Client: The target is the DUF3887 domain-containing protein from unclassified Geomicrobium.
Target sequence: MKHWVLIGIVTSLLLTGCQEQGSVNLSEAERFIDRMQSGEFKEAAEQISVDLKAHISPELIEDAWVTANERYGNVLQYDYVNTKFEDGFETIYFHGTVTDMQRLVSVSFNEQDDVIGFHFTHEE
The binder is an antibody Fv, heavy chain then light chain, with each chain numbered sequentially from its first residue.
Starting sequences: VH: QVQLVQSGAEVKKPGSSVKVSCKASGGFFNILAISWVRQAPGQGLEWMGGIYSNFGYDNYAQKFQGRVTITADESSAYMELSSLRSEDTAVYYCATLGLDPNGSVGEYWGQGTLVTVSS VL: DIQMTQSPSTLSASVGDRVTITCRASQNIDDYLAWYQQKPGKAPNLLIYKASTLQTGVPSRFSGSGSGTEFTLTISSLQPDDLATYYCQQYYKKPTFGQGTKVEVK

In silico complex, binder last:
């Protein structure tokens, strides 16, 4: 049986069934976003799981960030929403504010507290 | 052990399209990224494009921009190449980064799919 | 696109020889370089990533070195199982492969 990356279930989890647990990696998620927003892509890449570093460069992370902002709008401010734990992964969700609209942004961590992904989606 | 199984060989005419599939089997894992790489007979490896699901990002080699589309569903990944030419004759490989139940990342390759484009 | 140039294109060596393959990038790629081994009729197999880190399960006779624009794959003592074509691949930007080096036994 095969599963797609956990990030793809983001919108339905946000609206219902939120876990009310303390976050392990909230400061690390905020730091990752701050680095990406400041163009510090090499520093952001250092937070990524060593296993993924075999295939991921700072240039790819930069391209992903730039593409997401072109697609979903440049986010001016990020505000914490909640944290989900599933199958040993911690996903931390933020509202990203773009002018008069909000976007859902997430950063996901493995059991070693390293970043394994980030994702933008539209708010519903 | 996780295996990627690709669809069978195809013979196509110039100007047509081909869609090659890639399906994970043999275990439980999450696909983080999918790339497509081709190899013409007697030639080297050529990256065509990829989807990086863990970053919500896809990208294509400039050479294939506008002719290639990479997609995925819950069980399979697909590469569609349109406006085929004889120089598109190649073996097409899918390659994935997969996350196993223990949280380890691995790189897995499909067996390859021969696409022959001939008049 | 970043061009990757391998040398030599073909290499003949005896079992037990030290084998060296070089790879040159058209621009700086830091250490975002991988080495792949491909045997006839098979998919490529990752040997080394991040220029010098050995993939799990790869024999220790394989090693990689270099940074910037110049990289080397070394097989310290060639074995019959090492007969293959070897590719370098940069992943600093959109991936590109070198043209390959075929290793043959004398």
């Amino acid at each position: 049986m095969k599963h797609w990356v956990l990030i793809g279930i983001v919108t339905s989890l946000l609206l219902t069934g939120c876990q009310e647990q303390g976050s392990v990696n909230l400061s690390e998620a905020e730091r990752f976003i701050d680095r990406m927003q400041s163009g510090e892509f090499k520093e952001a890449a250092e937070q990524i799981s060593v296993d993924l570093k075999a295939h991921i460069s700072p240039e790819l992370i930069e391209d992903a960030w730039v593409t997401a902002n072109e697609r979903y709008g440049n986010v001016l401010q990020y505000d914490y929403v909640n944290t989900k734990f599933e199958d040993g992964f911690e996903t931390i969700y933020f509202h990203g504010t773009v002018t008069d609209m909000q976007r859902l942004v997430s950063v996901s961590f493995n059991e070693q507290d390293d970043v394994i992904g980030f994702h933008f989606t539209h708010e519903e | 052990q996780v295996q990627l199984v690709q669809s069978g060989a195809e013979v196509k005419k110039p100007g047509s399209s081909v869609k090659v599939s890639c399906k994970a089997s043999g275990g439980f894992f999450n696909i983080l990224a999918i790339s497509w790489v081709r190899q013409a007979p007697g030639q080297g490896l050529e990256w065509m494009g990829g989807i990086y699901s863990n970053f919500g990002y896809d990208n294509y080699a400039q050479k294939f921009q506008g002719r290639v589309t990479i997609t995925a569903d819950e069980s399979s990944a697909y590469m569609e190449l349109s406006s085929l030419r004889s120089e598109d004759t190649a073996v097409y490989y899918c390659a994935t980064l997969g996350l196993d139940p223990n949280g380890s990342v691995g790189e897995y390759w499909g067996q390859g799919t021969l696409v022959t484009v001939s008049s | 696109d970043i061009q990757m140039t391998q040398s030599p294109s073909t290499l003949s060596a005896s079992v037990g020889d030290r084998v060296t393959i070089t790879c040159r990038a058209s621009q700086n790629i830091d250490d975002y370089l991988a080495w792949y081994q491909q045997k006839p009729g098979k998919a490529p197999n990752l040997l080394i990533y991040k220029a010098s880190t050995l993939q799990t399960g790869v024999p220790s006779r394989f090693s990689g070195s270099g940074s910037g624009t110049e990289f080397t794959l070394t097989i310290s003592s060639l074995q019959p199982d090492d007969l293959a074509t070897y590719y370098c691949q940069q992943y600093y930007k959109k991936p590109t492969f070198g043209q390959g080096t075929k290793v043959e036994v004398k």
Both the complexes and the binding outcomes discussed here are computed from models, not measured.

Client: Take the first variant, heavy-chain Ile31→Trp with heavy-chain Leu97→Val. How does it compare with the parent?

Consultant: The predicted effect is neutral, so the starting design remains the parent. Ile31, in CDR-H1, pairs backbone to backbone with target His3 and packs against target Trp4; Trp31 holds no lasting contact. In CDR-H3, Val97 keeps Leu97's packing on target His55 and adds Leu52. The modelled pose also shifts: Ser35 gains a hydrogen bond to His55 while Glu107 loses one. These gains and losses plausibly offset each other.

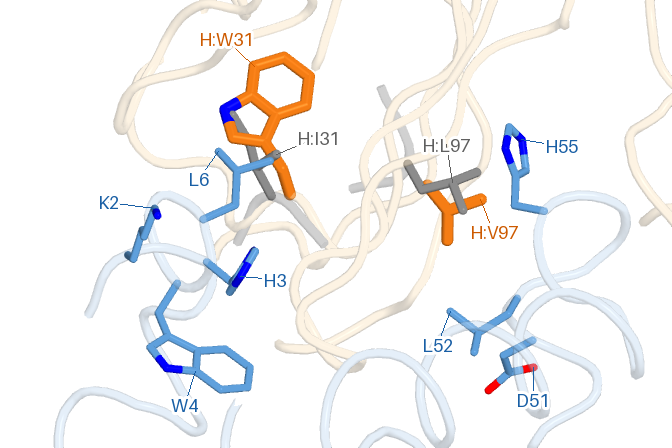
Heavy-chain Ile31→Trp and Leu97→Val, old side chains gray and new ones orange, near target residues His3, Trp4, Leu52 and His55 in blue. These views use one predicted model apiece and draw its polar contacts as dashes; only those that persist from model to model count as bonds in the text.

Client: What does heavy-chain Tyr57→Ser do?

Consultant: By the model, it is neither more nor less likely to bind, and the parent stands. Tyr57, in CDR-H2, lies across target Leu60, Asp63, Ala64 and Thr67. The much smaller Ser57 reaches only Ala64. Elsewhere, Leu97 picks up Leu52 and light-chain Leu46 picks up Lys53, while light-chain Tyr49 lets go of Ala54. Those small gains may compensate for the missing ring.

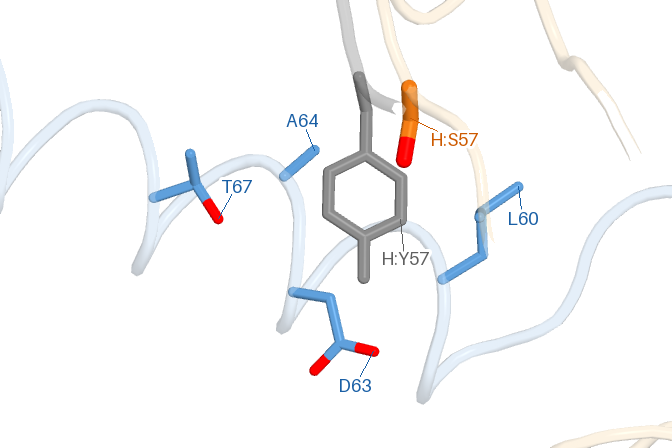
Heavy-chain Tyr57→Ser beside target residues Leu60, Asp63, Ala64 and Thr67.

Client: And heavy-chain Gly56→Phe?

Consultant: Predicted affinity is essentially unchanged, so this substitution isn't carried forward. Gly56, also in CDR-H2, only grazes target Phe118 and His119. Phe56 packs properly on His119, but the neighboring Phe55 loses its contact with target Ile61. One hydrophobic contact seems to be traded for another.

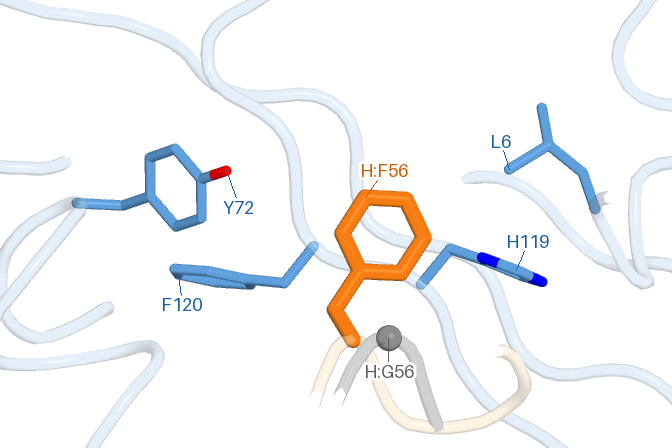
Heavy-chain Gly56→Phe near target residues His119 and Phe120.

Client: Next, heavy-chain Ser53→Gln together with heavy-chain Ser104→Asn.

Consultant: This pair is computed to be neither favorable nor unfavorable; the parent is retained. Ser53, in CDR-H2, packs on target Val5, whereas Gln53 merely brushes His119. At position 104, in CDR-H3, serine and asparagine alike make only marginal contact with target Asp51. Little contact is at stake at either site, which fits the flat result.

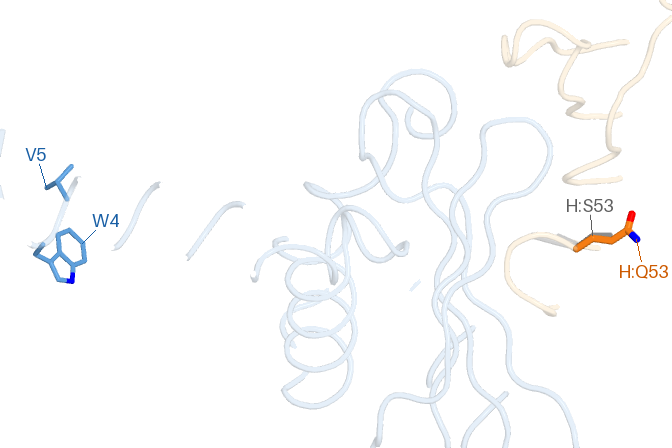
Heavy-chain Ser53→Gln near target residues Trp4 and Val5.

Client: How about heavy-chain Gly27→Ile with light-chain Tyr92→Ser?

Consultant: No meaningful change in predicted affinity, and neither substitution is kept. Position 27, in CDR-H1, has no steady target contact before or after. Light-chain Tyr92, in CDR-L3, packs its ring on target Glu59, and its backbone hydrogen-bonds to target Ser57. Ser92 loses the packing but keeps the backbone bond, which may be the more useful part of that contact.

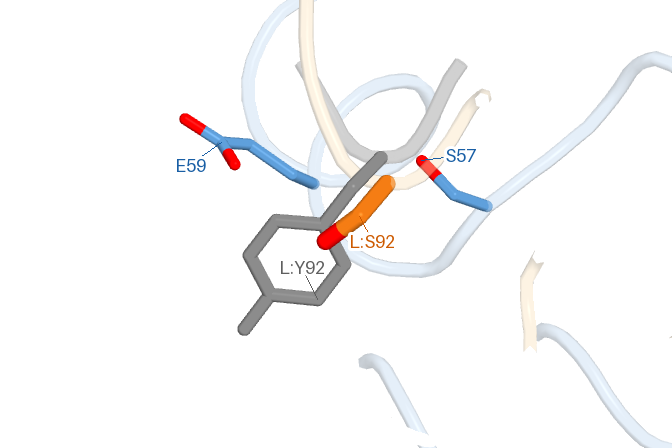
Light-chain Tyr92→Ser beside target residues Ser57 and Glu59.

Client: Consider heavy-chain Asn54→Glu combined with heavy-chain Leu97→Asn.

Consultant: The predicted effect is strongly negative, and the parent stays. In CDR-H2, Asn54's side chain hydrogen-bonds to the backbone of target Ile116, and its backbone pairs with that of Phe118. Leu97 packs on target His55. The model cannot place this variant reliably, so there are no replacement contacts to interpret. Glutamate brings extra length and a negative charge, while asparagine puts a polar group where a greasy one sat; either could hurt, and the pair doesn't show which does.

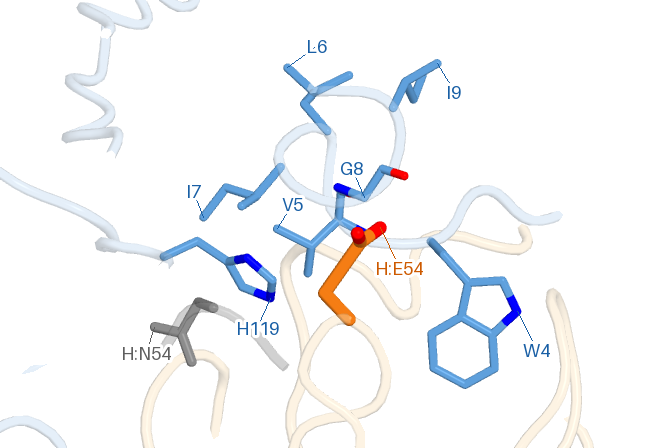
Heavy-chain Asn54→Glu, with the variant laid onto the earlier design's pose, near target residues Ile7, Gly8 and His119.

Client: What happens with heavy-chain Tyr52→Gly and light-chain Tyr32→Leu?

Consultant: This variant is less likely to bind, by the model, so the parent is unchanged. Tyr52, in CDR-H2, packs on target Leu60; Gly52 has no side chain to do so. Light-chain Tyr32, in CDR-L1, packs on target Ser57 and Pro58, but Leu32 makes only a glancing contact with Pro58. The pose moves, and new contacts form, including Phe55 on Trp65. Losing two aromatic rings probably outweighs them, though the two substitutions can't be separated.

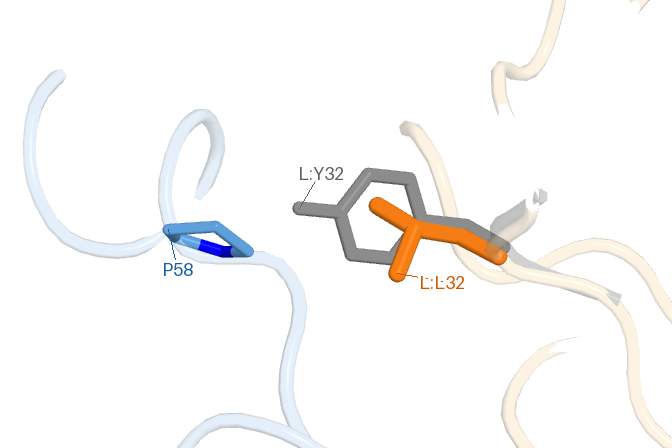
Light-chain Tyr32→Leu near target residue Pro58, with the old binder laid onto the new pose.

Client: And heavy-chain Ser104→Gly alone?

Consultant: Predicted affinity holds level, and Ser104 remains in the parent. This CDR-H3 position touches target Asp51 only weakly with either residue. As with asparagine earlier, the side chain appears to contribute little here.

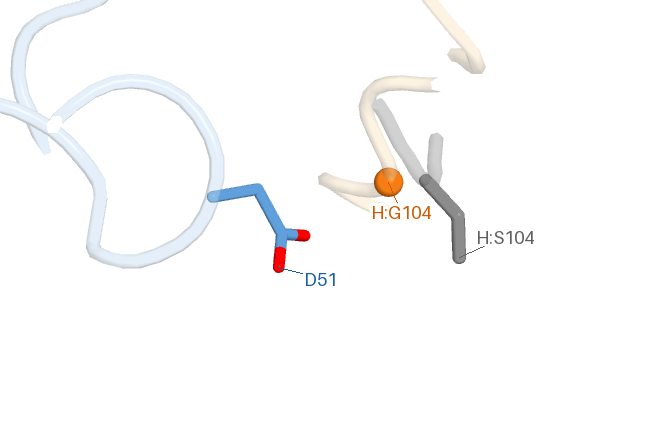
Heavy-chain Ser104→Gly near target residue Asp51.

Client: Now heavy-chain Phe55→Leu.

Consultant: Predicted affinity is higher, and Leu55 is carried into a new parent. Phe55, in CDR-H2, packs on target Ile48, Ile56, Ile61, Gly117 and Phe118. Leu55 covers fewer residues: Ile61, Ala64 and Phe118. Around it, however, Tyr52 and Leu97 both gain packing on Ile56, while Glu107 loses its hydrogen bond to His55. The smaller side chain may leave room for those neighbors while staying greasy enough for this hydrophobic patch.

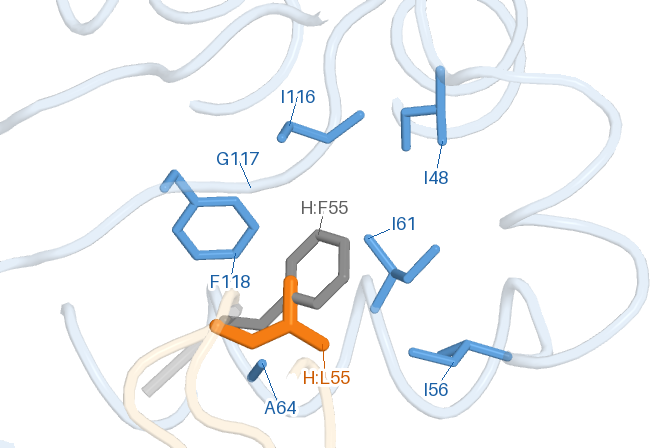
Heavy-chain Phe55→Leu among target residues Ile56, Ile61, Ala64 and Phe118.

Client: With that parent, what do heavy-chain Gly103→Tyr and light-chain Tyr91→His do?

Consultant: The pair is computed to be unfavorable, so the Leu55 parent stays. Gly103, in CDR-H3, sits loosely near target Asp51, Asn110 and Gln112; Tyr103 just touches Asp51. In CDR-L3, His91 preserves Tyr91's side-chain hydrogen bond to the backbone of target Ala54 and its packing on His55. Elsewhere, Tyr52 and Leu97 lose Ile56, and Leu55 exchanges Ile61 for Ile56 and Leu60. These contacts don't clearly explain the drop, or assign it to either substitution.

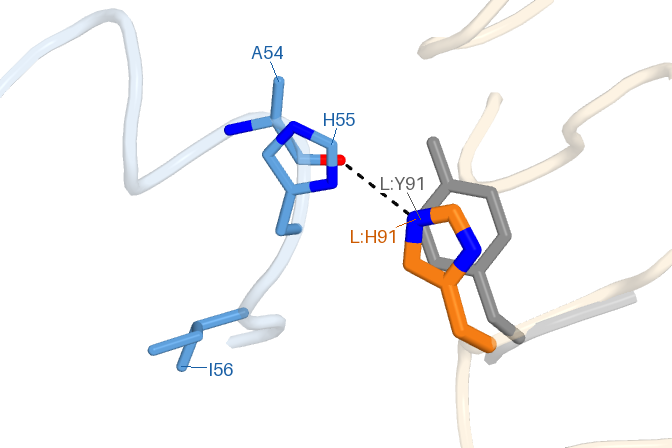
Light-chain Tyr91→His beside target residues Ala54, His55 and Ile56.

Client: Then heavy-chain Leu32→Ile with heavy-chain Ser53→Tyr?

Consultant: By the model, this variant is more likely to bind, so Ile32 and Tyr53 join Leu55 in the parent. Yet the contacts hardly move. In CDR-H1, Leu32 touches target Leu52 lightly, and Ile32 adds an equally light touch on Ile56. In CDR-H2, the backbone of residue 53 hydrogen-bonds to target His119 with either side chain. The listed contacts don't account for the gain, and the credit can't be divided between the two.

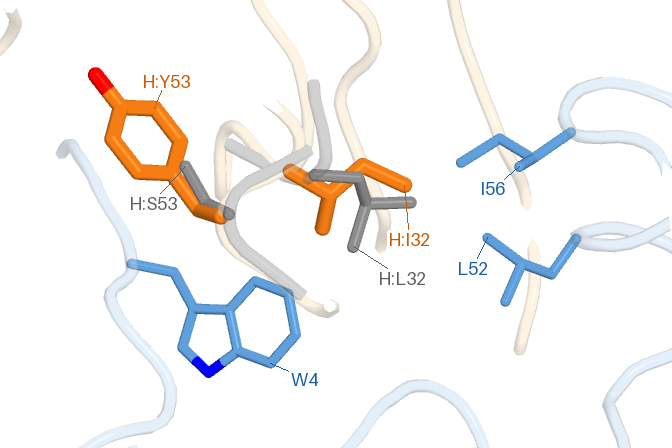
Heavy-chain Leu32→Ile and Ser53→Tyr near target residues Trp4, Leu52 and Ile56.

Client: Next, heavy-chain Asn54→Met plus heavy-chain Tyr57→Phe.

Consultant: Predicted affinity is far lower, and the parent holds. Met54 packs on target Ile48, Leu52, Ile56, Ile116 and Gly117 and keeps the backbone pairing with Phe118, but it loses Asn54's side-chain hydrogen bond to Ile116. Phe57 retains all of Tyr57's packing but gives up the hydrogen bond to Asp63 that Tyr57 makes in this parent. Extra greasy contact apparently doesn't repay the lost polar ones, though which loss matters more is unresolved.

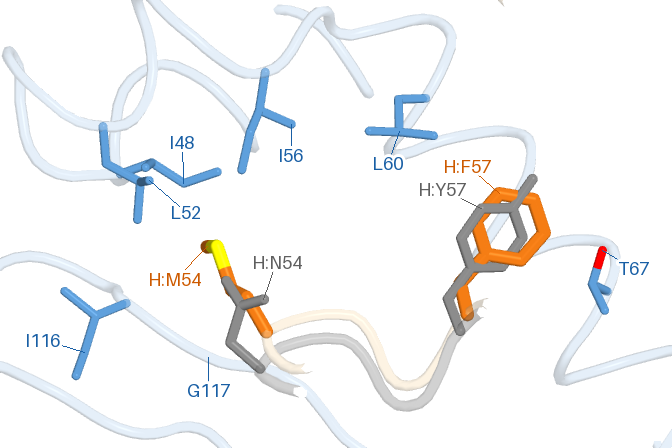
Heavy-chain Asn54→Met and Tyr57→Phe near target residues Leu52, Ile56, Leu60 and Ile116.

Client: What about light-chain Tyr92→His?

Consultant: The predicted effect is flat, and Tyr92 stays in the parent. His92 drops the packing on target Glu59 but keeps a hydrogen bond to it, along with the backbone hydrogen bond to Ser57. Keeping both polar contacts may be enough to hold the prediction level.

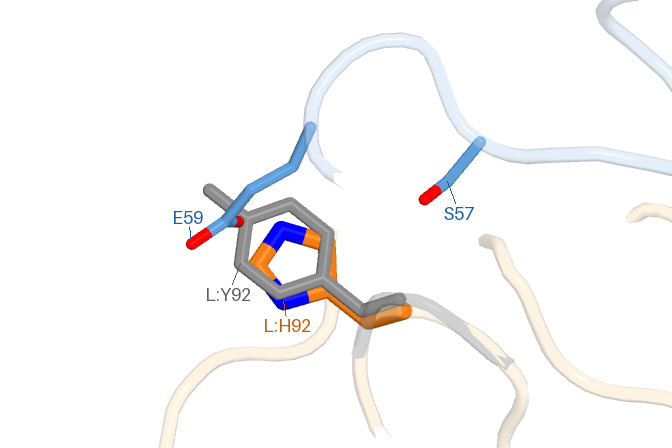
Light-chain Tyr92→His beside target residues Ser57 and Glu59.

Client: And heavy-chain Tyr57→Ala?

Consultant: This is computed to be highly unfavorable, so Tyr57 stays. Ala57 touches only target Ala64, losing Leu60, Thr67 and both the packing and the hydrogen bond to Asp63. The pose shifts too, and heavy-chain Pro101 loses its contacts with target Glu111. Alanine can supply neither the ring nor the polar group. Small size alone isn't the whole story, since Ser57 was neutral in the starting design, where Tyr57 had no hydrogen bond to Asp63.

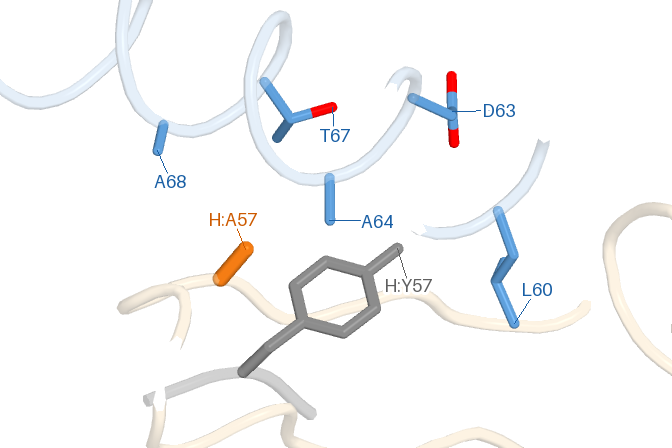
Heavy-chain Tyr57→Ala beside target residues Leu60, Asp63, Ala64 and Thr67.

Client: How do heavy-chain Tyr57→Trp and light-chain Tyr91→Arg fare together?

Consultant: Less likely to bind, by the model; neither is adopted. Trp57 keeps the hydrogen bond to target Asp63 and the packing on Leu60, Asp63 and Ala64, losing only Thr67. Arg91 gives up more: the side-chain hydrogen bond to Ala54's backbone, the backbone bond to Ser57 and firm packing on His55. The larger loss at position 91 hints at the cause, but the pair doesn't isolate it.

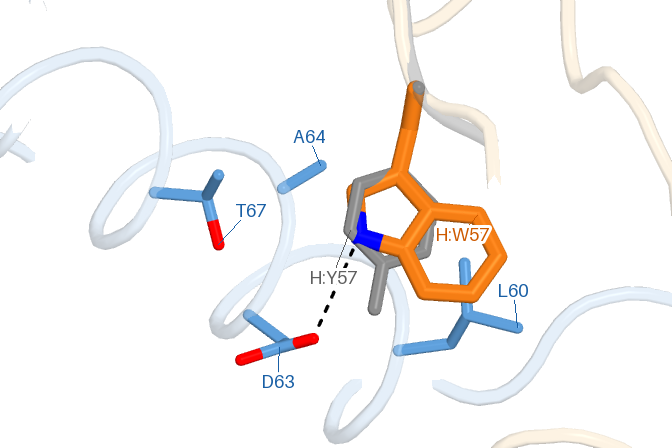
Heavy-chain Tyr57→Trp beside target residues Leu60, Asp63, Ala64 and Thr67.

Client: Which design ends up best overall?

Consultant: The parent carrying heavy-chain Leu32→Ile, Ser53→Tyr and Phe55→Leu. Its predicted affinity is far higher than the starting design's.
Final sequences: VH: QVQLVQSGAEVKKPGSSVKVSCKASGGFFNIIAISWVRQAPGQGLEWMGGIYYNLGYDNYAQKFQGRVTITADESSAYMELSSLRSEDTAVYYCATLGLDPNGSVGEYWGQGTLVTVSS VL: DIQMTQSPSTLSASVGDRVTITCRASQNIDDYLAWYQQKPGKAPNLLIYKASTLQTGVPSRFSGSGSGTEFTLTISSLQPDDLATYYCQQYYKKPTFGQGTKVEVK

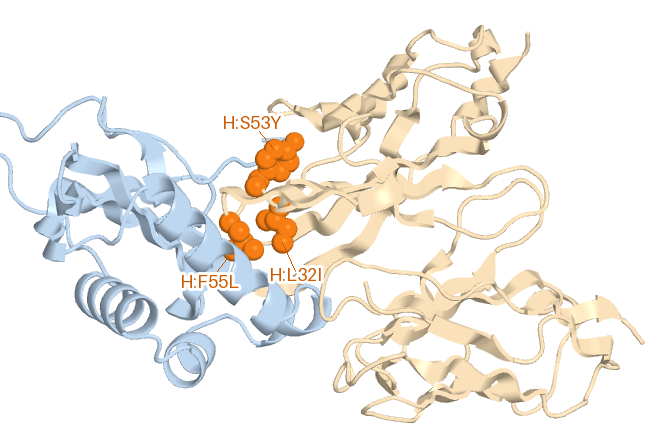
The whole final complex, target pale blue and binder pale orange, with the side chains that differ from the start as orange spheres.

Client: So what does this target want from a binder?

Consultant: The predictions favor a heavy-chain CDR-H2 that combines greasy packing with well-placed polar contacts. At 55, a mid-sized hydrophobic side chain suits the patch formed by target Ile61, Ala64 and Phe118, with leucine preferred over phenylalanine. At 57, they favor tyrosine, which packs along Leu60 to Thr67 and hydrogen-bonds to Asp63; avoid alanine in the improved design, even though serine was tolerated at the start. At 54, keep asparagine for its bond to Ile116's backbone: glutamate and methionine both appear in much weaker variants, though always with a second substitution.

Aromatic residues at heavy-chain 52 and light-chain 32 also look worth keeping, as does light-chain Tyr91, but that evidence comes only from pairs. At heavy-chain 97, valine is tolerated in a pair, while polar asparagine is a suspect. Tyr53 and Ile32 are favored together, without a clear contact-based reason. Heavy-chain 104 and light-chain 92 look forgiving, so they offer room for change but little promise of gain.